# Side-chain substitutions in a minibinder against YtxJ

The target was the bacillithiol system redox-active protein YtxJ from Chitinophagaceae. The site was a largely acidic surface formed by a strand, its neighbouring loops and a helix.

Target sequence: MLNWISLTEIDELIRIKEKSFQKPQVLFKHSTRCGTSSLVLNRLERAKEIPEADFYFVDLIRYRNVSNKIADLFNVYHESPQVLLIKNGKCYYEESHLGIDMHELNDQIALLN

Starting minibinder, 73 residues: MRFYRNFEGFSREDFLEAINEYYKYIRRRNGRRNLRERYLIKKEAKRRIREARSPEEMRRIMEDFMRIMDRYQ

Modelled complex:
């Protein structure tokens, strides 16, 4: 059900920021070397209710440059794993580690409407 | 729910997780009311914990966070 868009290049972030004025953009930063990250990914993929948003997956091991640019562009403290909700060009909500929860994400997106 | 006393032996990571746990506890009682406001309070508390220079400072930040969040019960 959840369809990940693989985010591998920095210039994609500018397009995501632009798309965020029309539709919420969700960025998930994942580390394959982190057990917590894998647990969180599994929980997100098992979620029964998926919000209306585009979902992007960032492999932190392979694409650290993208991860670094996310922190810079959206002025957020880097965490791993981390989810960011981008709307109207800004990071409206972010969460990390075991705090990442699809129910909370759904509620935050609902507040945008 | 019984929350931490004294926070003895807590690392910075332990405080960050305790903030998440307390936020979830308040959310259960408060639902979606003031969700944006409560999130911003949590975000600021985490920022202060990341910048804190001692366990004592982190303890005070956590205590302040819980006191502020209690207003949303």
């Amino acid at each position: 059900m959840l369809n990940w868009i693989s985010l591998t290049e920095i210039d994609e972030l500018i397009r995501i920021k632009e798309k965020s004025f029309q539709k919420p953009q969700v960025l998930f930063k994942h580390s394959t070397r982190c057990g917590t990250s894998s647990l969180v990914l599994n929980r997100l993929e098992r979620a029964k209710e998926i919000p209306e948003a585009d979902f992007y997956f960032v492999d932190l091991i392979r694409y650290r440059n993208v991860s670094n640019k996310i922190a810079d562009l959206f002025n957020v403290y880097h965490e791993s794993p981390q989810v960011l909700l981008i709307k109207n060009g800004k990071c409206y909500y972010e969460e990390s580690h075991l705090g990442i929860d699809m129910h909370e994400l759904n509620d935050q997106i609902a507040l945008l409407n | 729910m019984r929350f931490y006393r004294n926070f003895e032996g807590f690392s910075r990571e332990d405080f960050l997780e305790a903030i998440n746990e307390y936020y979830k506890y308040i959310r259960r009682r408060n639902g979606r009311r003031n969700l944006r406001e409560r999130y911003l309070i949590k975000k600021e508390a985490k920022r202060r914990i990341r910048e804190a220079r001692s366990p004592e400072e982190m303890r005070r930040i956590m205590e302040d966070f819980m006191r502020i969040m209690d207003r949303y019960q």

All structures and binding outcomes described here were computed, and experiments might show something different.

In the starting model, binder helix 1 lay against the target's Leu98–Gly99 loop and its helix residues Glu104 and Asp107. Binder helix 2 ran from that target helix along the Tyr92–Glu95 strand to Tyr77 and Glu79.

## The target strand and adjoining loops

Tyr39Ala, in binder helix 2, gave a far poorer predicted binder than the start. The tyrosine had rested against target Tyr93 and hydrogen-bonded to the backbone of Glu94. With alanine the binder could not be placed reliably, suggesting that the ring and its hydroxyl helped anchor it on the strand.

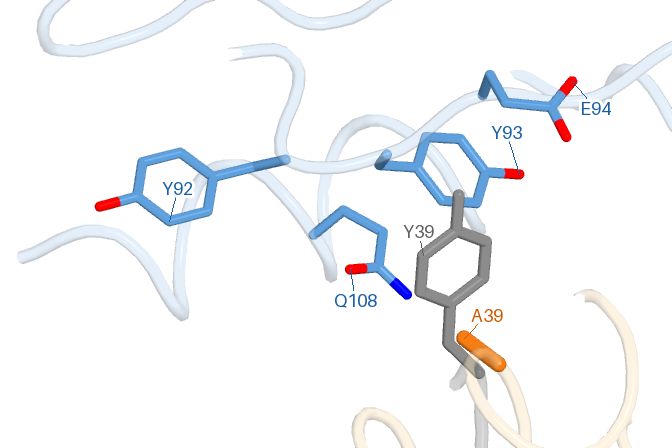
Tyr39Ala beside target Tyr92, Tyr93, Glu94 and Gln108, with the old side chain gray, the new one orange and target residues blue. Dashes in these pictures mark polar contacts in a single prediction; the text counts only contacts that most of the models share.

Glu17Lys, in helix 1, left the modelled interaction about the same and was not kept. The glutamate had only grazed target Leu98, and lysine found no lasting partner, so charge seemed to matter little at this edge.

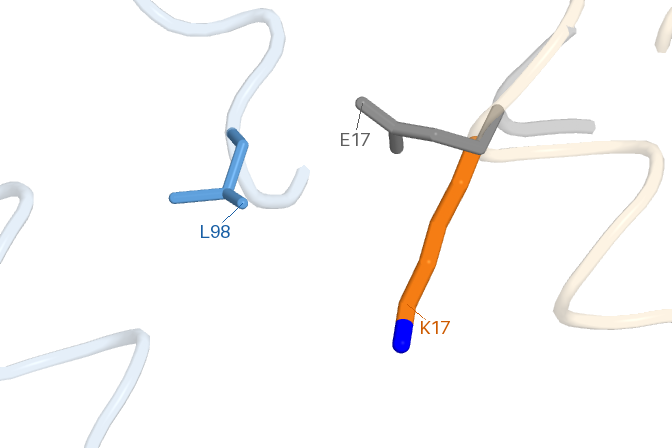
Glu17Lys near target Leu98.

With Asn20Arg/Asn34His, the modelled interaction became much stronger, and this design became the current lead. In helix 1, Asn20 had scarcely reached target Glu95, Ser96 and Gly99. Arginine formed a salt bridge with Glu79, lay against Glu95 and His97, and hydrogen-bonded to Ser96 and His97. Binder Lys46 gained bridges to target Glu79 and Glu94, while binder Arg50 lost its bridge to Glu79. Loop position 34 made no stable contact in either form. A long cation reaching into an acidic patch was a plausible explanation, but neither substitution was tested alone.

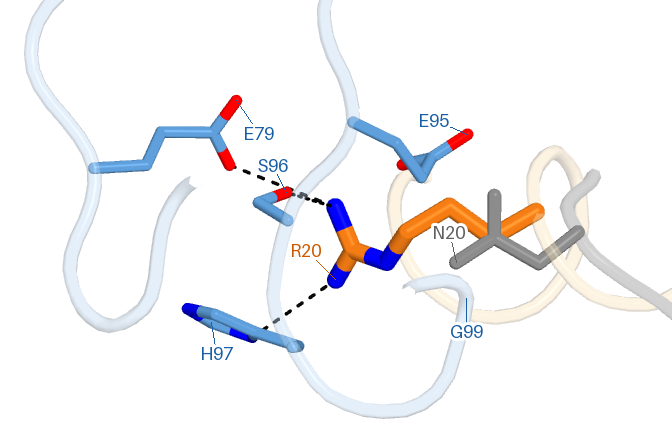
Asn20Arg among target Glu79, Glu95, Ser96, His97 and Gly99.

## Binder helix 1 and the acidic surface

Glu17Asp/Tyr23Lys was about as good a predicted binder as the current lead and was set aside. Asp17 just brushed target His97. Tyr23 had leaned on target Glu104 and hydrogen-bonded to it, whereas lysine bridged both Glu95 and Glu104. Binder Arg27 lost its own bridge to Glu104, and target Glu94 switched from binder Lys46 to Lys42, so gains and losses may have cancelled.

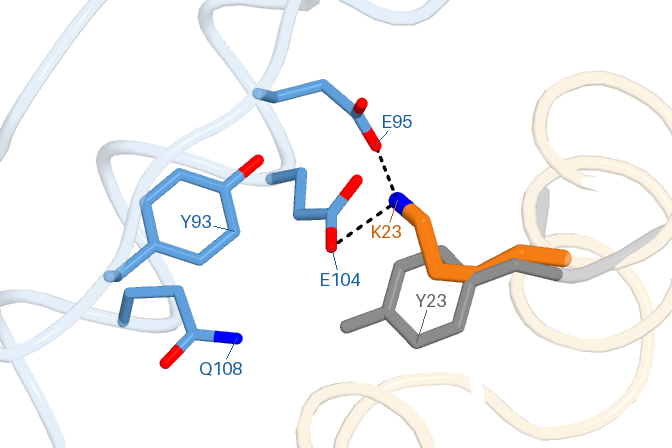
Tyr23Lys with target Tyr93, Glu95, Glu104 and Gln108.

Tyr23Lys/Arg27Tyr produced a better predicted binder and became the current lead. Lys23 again paired with target Glu95 and Glu104. Arg27 had formed salt bridges with target Asp101, Glu104 and Asp107. Tyrosine instead lay across His103, Glu104 and Asp107, hydrogen-bonding to Asp107 and to the backbone of the other two. The pair may have divided the work, with lysine supplying charge and the ring covering the target helix.

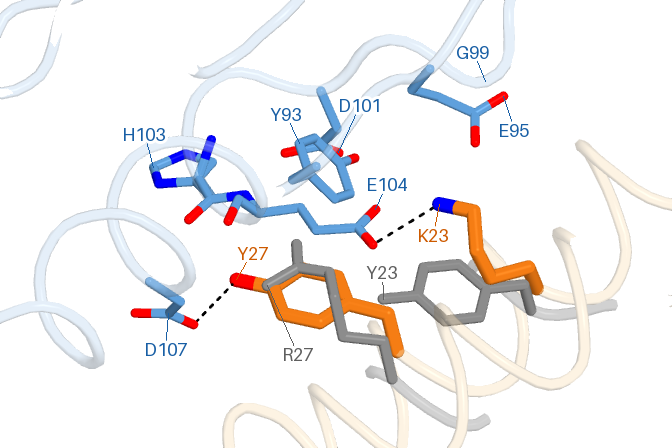
Tyr23Lys/Arg27Tyr facing target Glu95, Asp101, His103, Glu104 and Asp107.

The modelled interaction weakened sharply with Arg20His/Arg50Thr. His20 made a hydrogen bond to target Glu95 in place of arginine's links to Glu79, Ser96 and His97. In helix 2, Thr50 lost the arginine's contact with target Tyr77. Both replacements were shorter and gave up positive charge, so either could have been responsible.

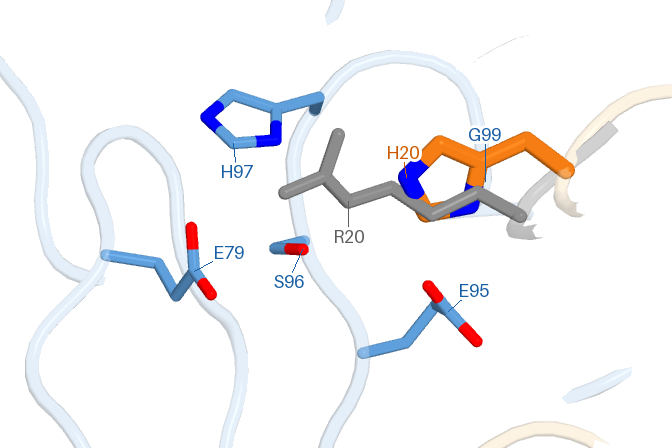
Arg20His with target Glu79, Glu95, Ser96 and His97.

Lys24Leu strengthened the modelled interaction and was carried into the current lead. The lysine had hydrogen-bonded to the backbone of target Leu98, but also sat near the positive charge of target Arg43. Leucine gave up that bond while staying against Gly99 and Asp101, and binder Arg20 and Lys23 both gained contacts with target Gly99. Relief of repulsion and a closer fit on the loop probably outweighed the lost bond.

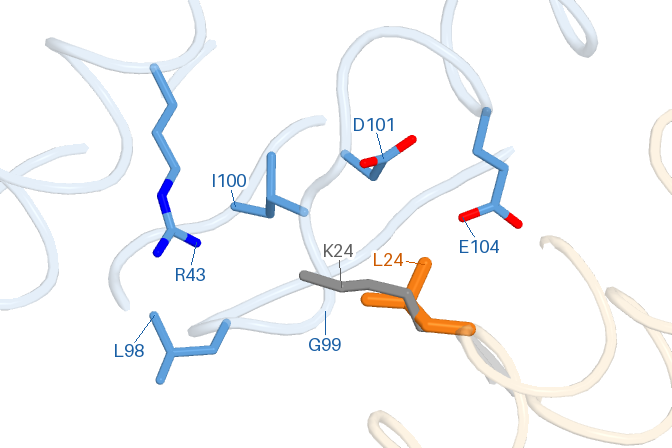
Lys24Leu near target Arg43, Leu98, Gly99 and Asp101.

## Around target His97

Glu17Asp/Gln73Leu made no appreciable difference to predicted binding and was not retained. Glu17 had skimmed target His97 and Leu98, and aspartate skimmed only His97. Position 73, the binder's last residue, had no settled contact before or after.

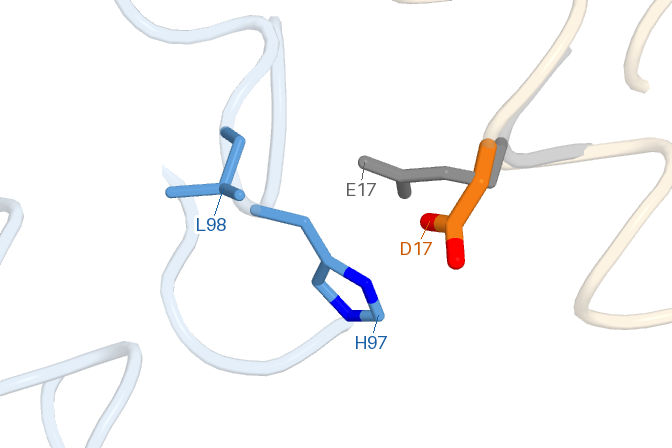
Glu17Asp beside target His97 and Leu98.

Glu17Asp/Lys43Gln was level with the current lead as a predicted binder, so the lead stood. Asp17 now hydrogen-bonded to target His97, and binder Gln43 touched and hydrogen-bonded to target Glu94, which the lysine had not engaged. However, binder Tyr39 lost its packing against Glu94, and binder Lys46 its bond to target Ser96. The new contacts may simply have replaced old ones.

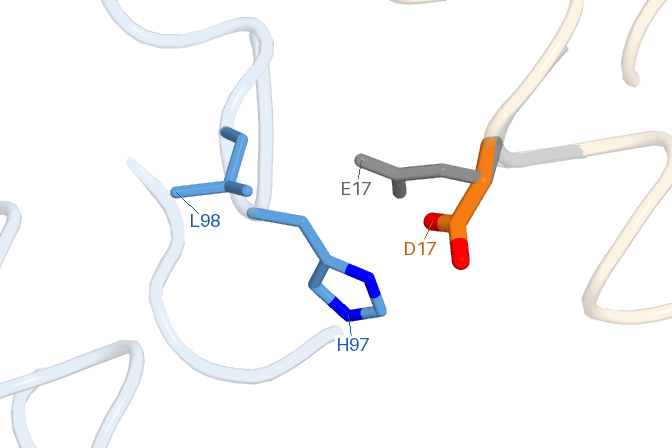
Glu17Asp with target His97 and Leu98.

Arg20Phe/Arg50Leu yielded a poorer predicted binder. Phenylalanine covered target Glu79, Glu95, Ser96 and His97, but could not reproduce arginine's salt bridge to Glu79 or hydrogen bond to Ser96. Leu50 still met target Tyr77. Nonpolar contact apparently did not make up for positive charge near these acids, although the cost could not be assigned to one position.

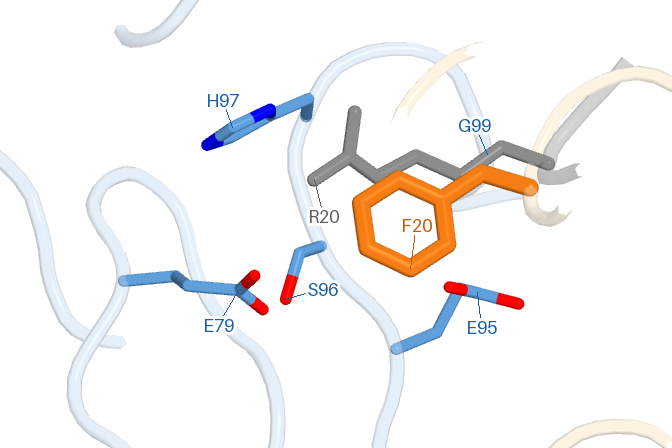
Arg20Phe against target Glu79, Glu95, Ser96 and His97.

## The target's Gly99 loop and Glu104

Lys23Arg made the modelled interaction weaker. Arginine kept the salt bridges to target Glu95 and Glu104, but lost lysine's close packing against them and its hydrogen bond to the Gly99 backbone. Since the charge was unchanged, the broader guanidinium group probably fitted this space less well.

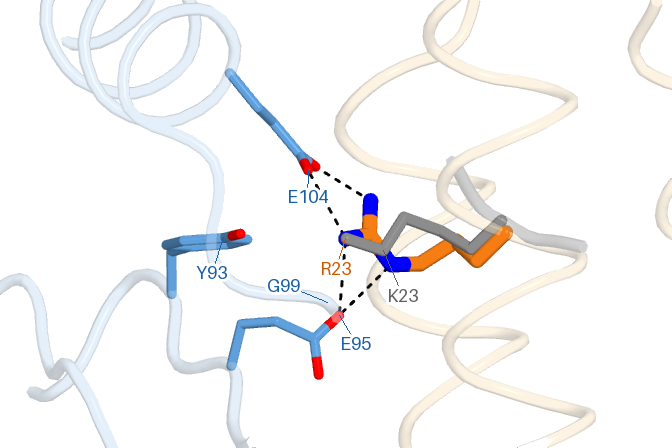
Lys23Arg with target Tyr93, Glu95, Gly99 and Glu104.

Tyr27Lys was a much poorer predicted binder. Lysine touched target Glu104 and bridged to Asp107, but the ring's backbone hydrogen bonds and its contact with His103 disappeared. Binder Arg20 and Lys23 also lost their hold on target Gly99, suggesting that the disturbance spread along helix 1.

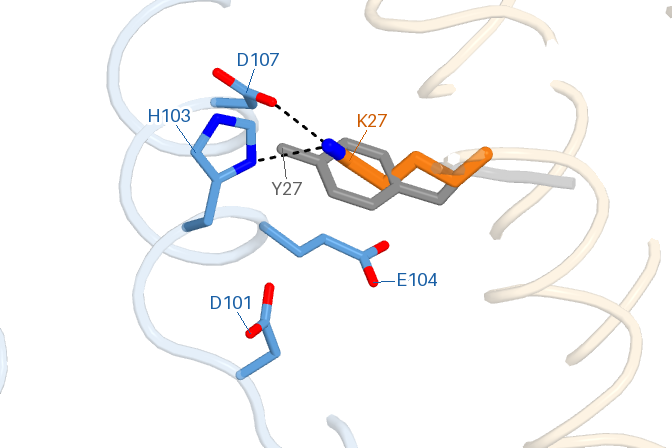
Tyr27Lys facing target Asp101, His103, Glu104 and Asp107.

After Leu24Gln/Arg50Asp, the modelled interaction was far weaker. Glutamine exchanged leucine's packing against target Gly99 and Asp101 for a hydrogen bond to Asp101, and Asp50 no longer held target Tyr77. A looser fit on the loop, a new negative charge facing an acidic target, or both might have explained the drop.

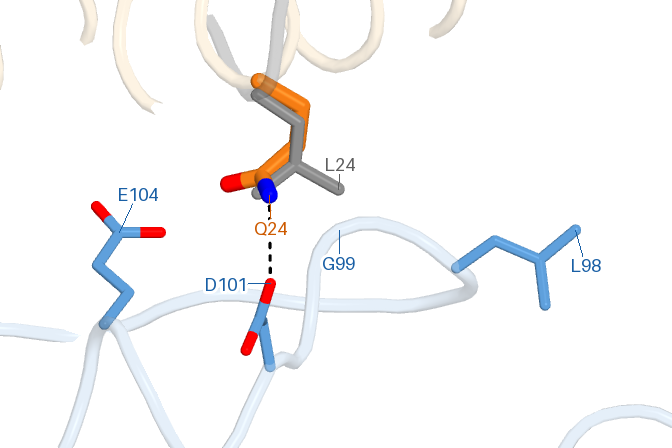
Leu24Gln beside target Leu98, Gly99, Asp101 and Glu104.

## An outlying binder loop and the target helix

Asn6Asp left predicted binding essentially unchanged and was not adopted. Neither side chain at this binder loop position made a persistent contact with the target.

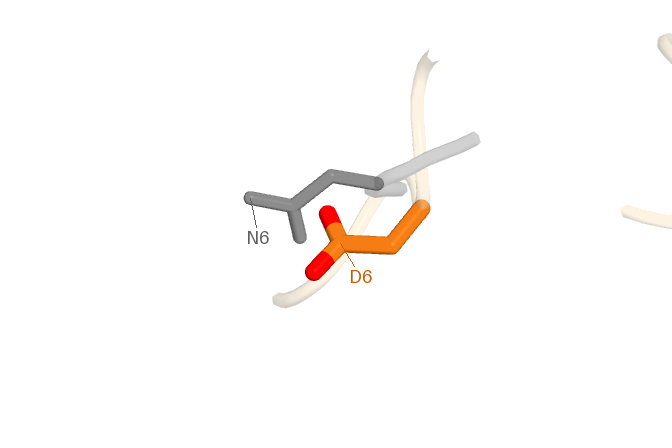
Asn6Asp, with no target residue near enough to draw.

Leu35Phe/Arg50Gln weakened the modelled interaction greatly. In helix 2, Phe35 met target Asp107, Gln108 and Leu111 just as leucine had, and Gln50 stayed against target Tyr77. Contacts shifted at binder Arg20 and Lys23, but those of the substituted residues did not explain so large a loss. Extra bulk at 35 and lost charge at 50 both remained possible causes.

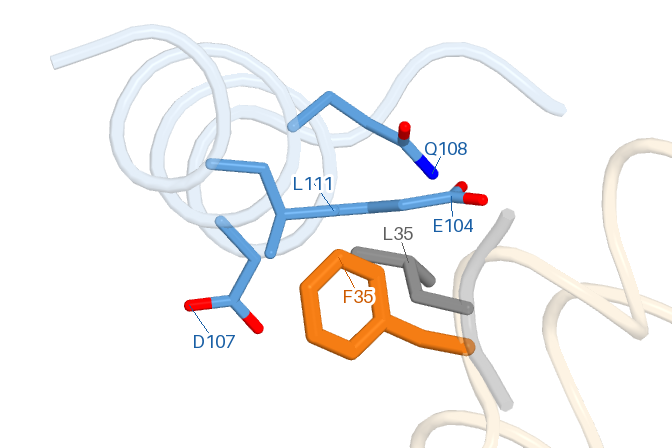
Leu35Phe with target Glu104, Asp107, Gln108 and Leu111.

Tyr27Ala/Asp70Glu came out as a poorer predicted binder. Alanine lost all of the tyrosine's contacts with target His103, Glu104 and Asp107, while position 70, in helix 3, stayed out of the interface. This was consistent with a role for the ring, though the contacts did not clearly show why this design suffered less than Tyr27Lys.

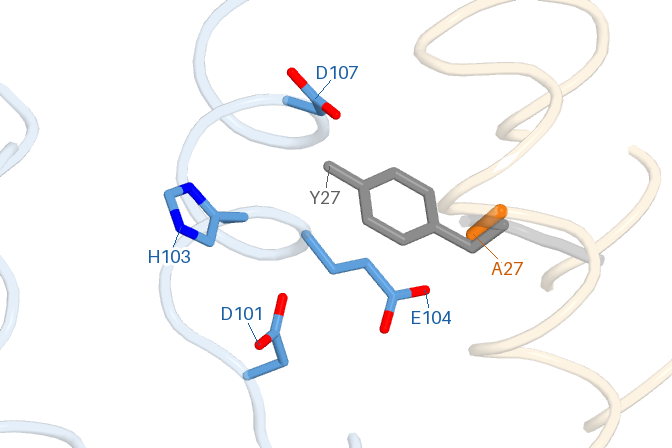
Tyr27Ala opposite target Asp101, His103, Glu104 and Asp107.

With Tyr27Glu/Arg50Met, the modelled interaction became much weaker. Glutamate gave up the tyrosine's packing and hydrogen bonds and placed a negative charge near target Glu104. Met50 preserved contact with target Tyr77 but carried no charge. Repulsion at 27 was plausible, though its effect could not be separated from the change at 50.

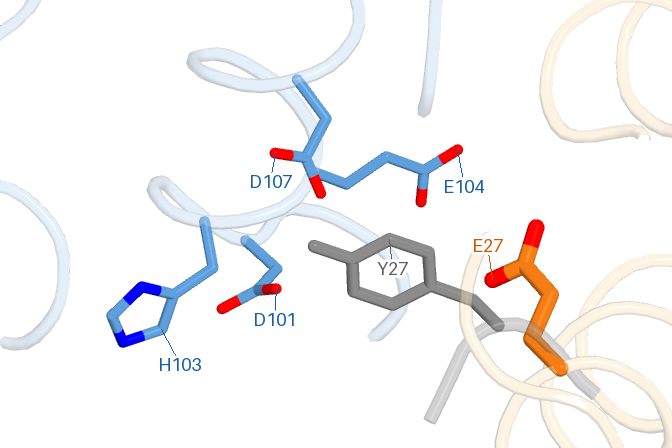
Tyr27Glu near target Asp101, His103, Glu104 and Asp107.

## The whole interface

The best design was the lead established by Lys24Leu, carrying Asn20Arg/Tyr23Lys/Lys24Leu/Arg27Tyr/Asn34His. It was a far better predicted binder than the start, with a confidently modelled interface.

Final sequence: MRFYRNFEGFSREDFLEAIREYKLYIYRRNGRRHLRERYLIKKEAKRRIREARSPEEMRRIMEDFMRIMDRYQ

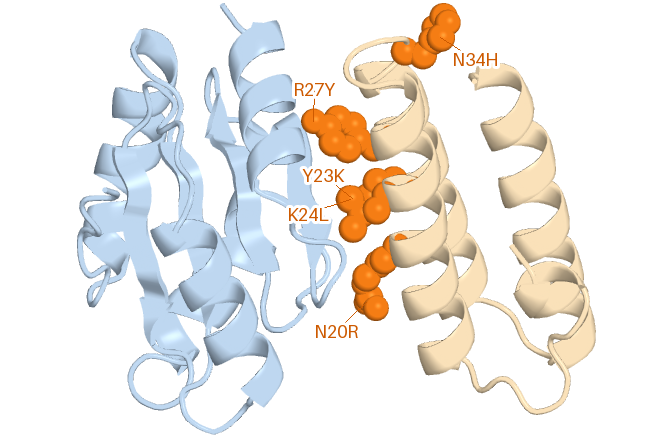
The final complex, with the target pale blue, the binder pale orange and side chains that differ from the start as orange spheres.

The predictions favored a binder that met this acidic site with well-fitted cations and close packing. On helix 1, that meant arginine at 20 reaching target Glu79 and Ser96, lysine at 23 between Glu95 and Glu104, leucine at 24 on the Gly99 loop, and tyrosine at 27 across the target helix. On helix 2, they favored tyrosine at 39 against the target strand, with binder Lys42 and Lys46 supplying further salt bridges. Keeping binder Leu35 and Arg50 also looked prudent, although both were changed only in paired substitutions.

The predictions argued against removing either interface tyrosine, and against arginine at 23 or lysine at 24 near target Arg43. Paired substitutions also cautioned against histidine or phenylalanine at 20 and acids at 27 or 50. Changes tried at binder positions 6, 17, 43 and 73 offered little. Even on this acidic surface, positive charge appeared to help only where the side chain also fitted.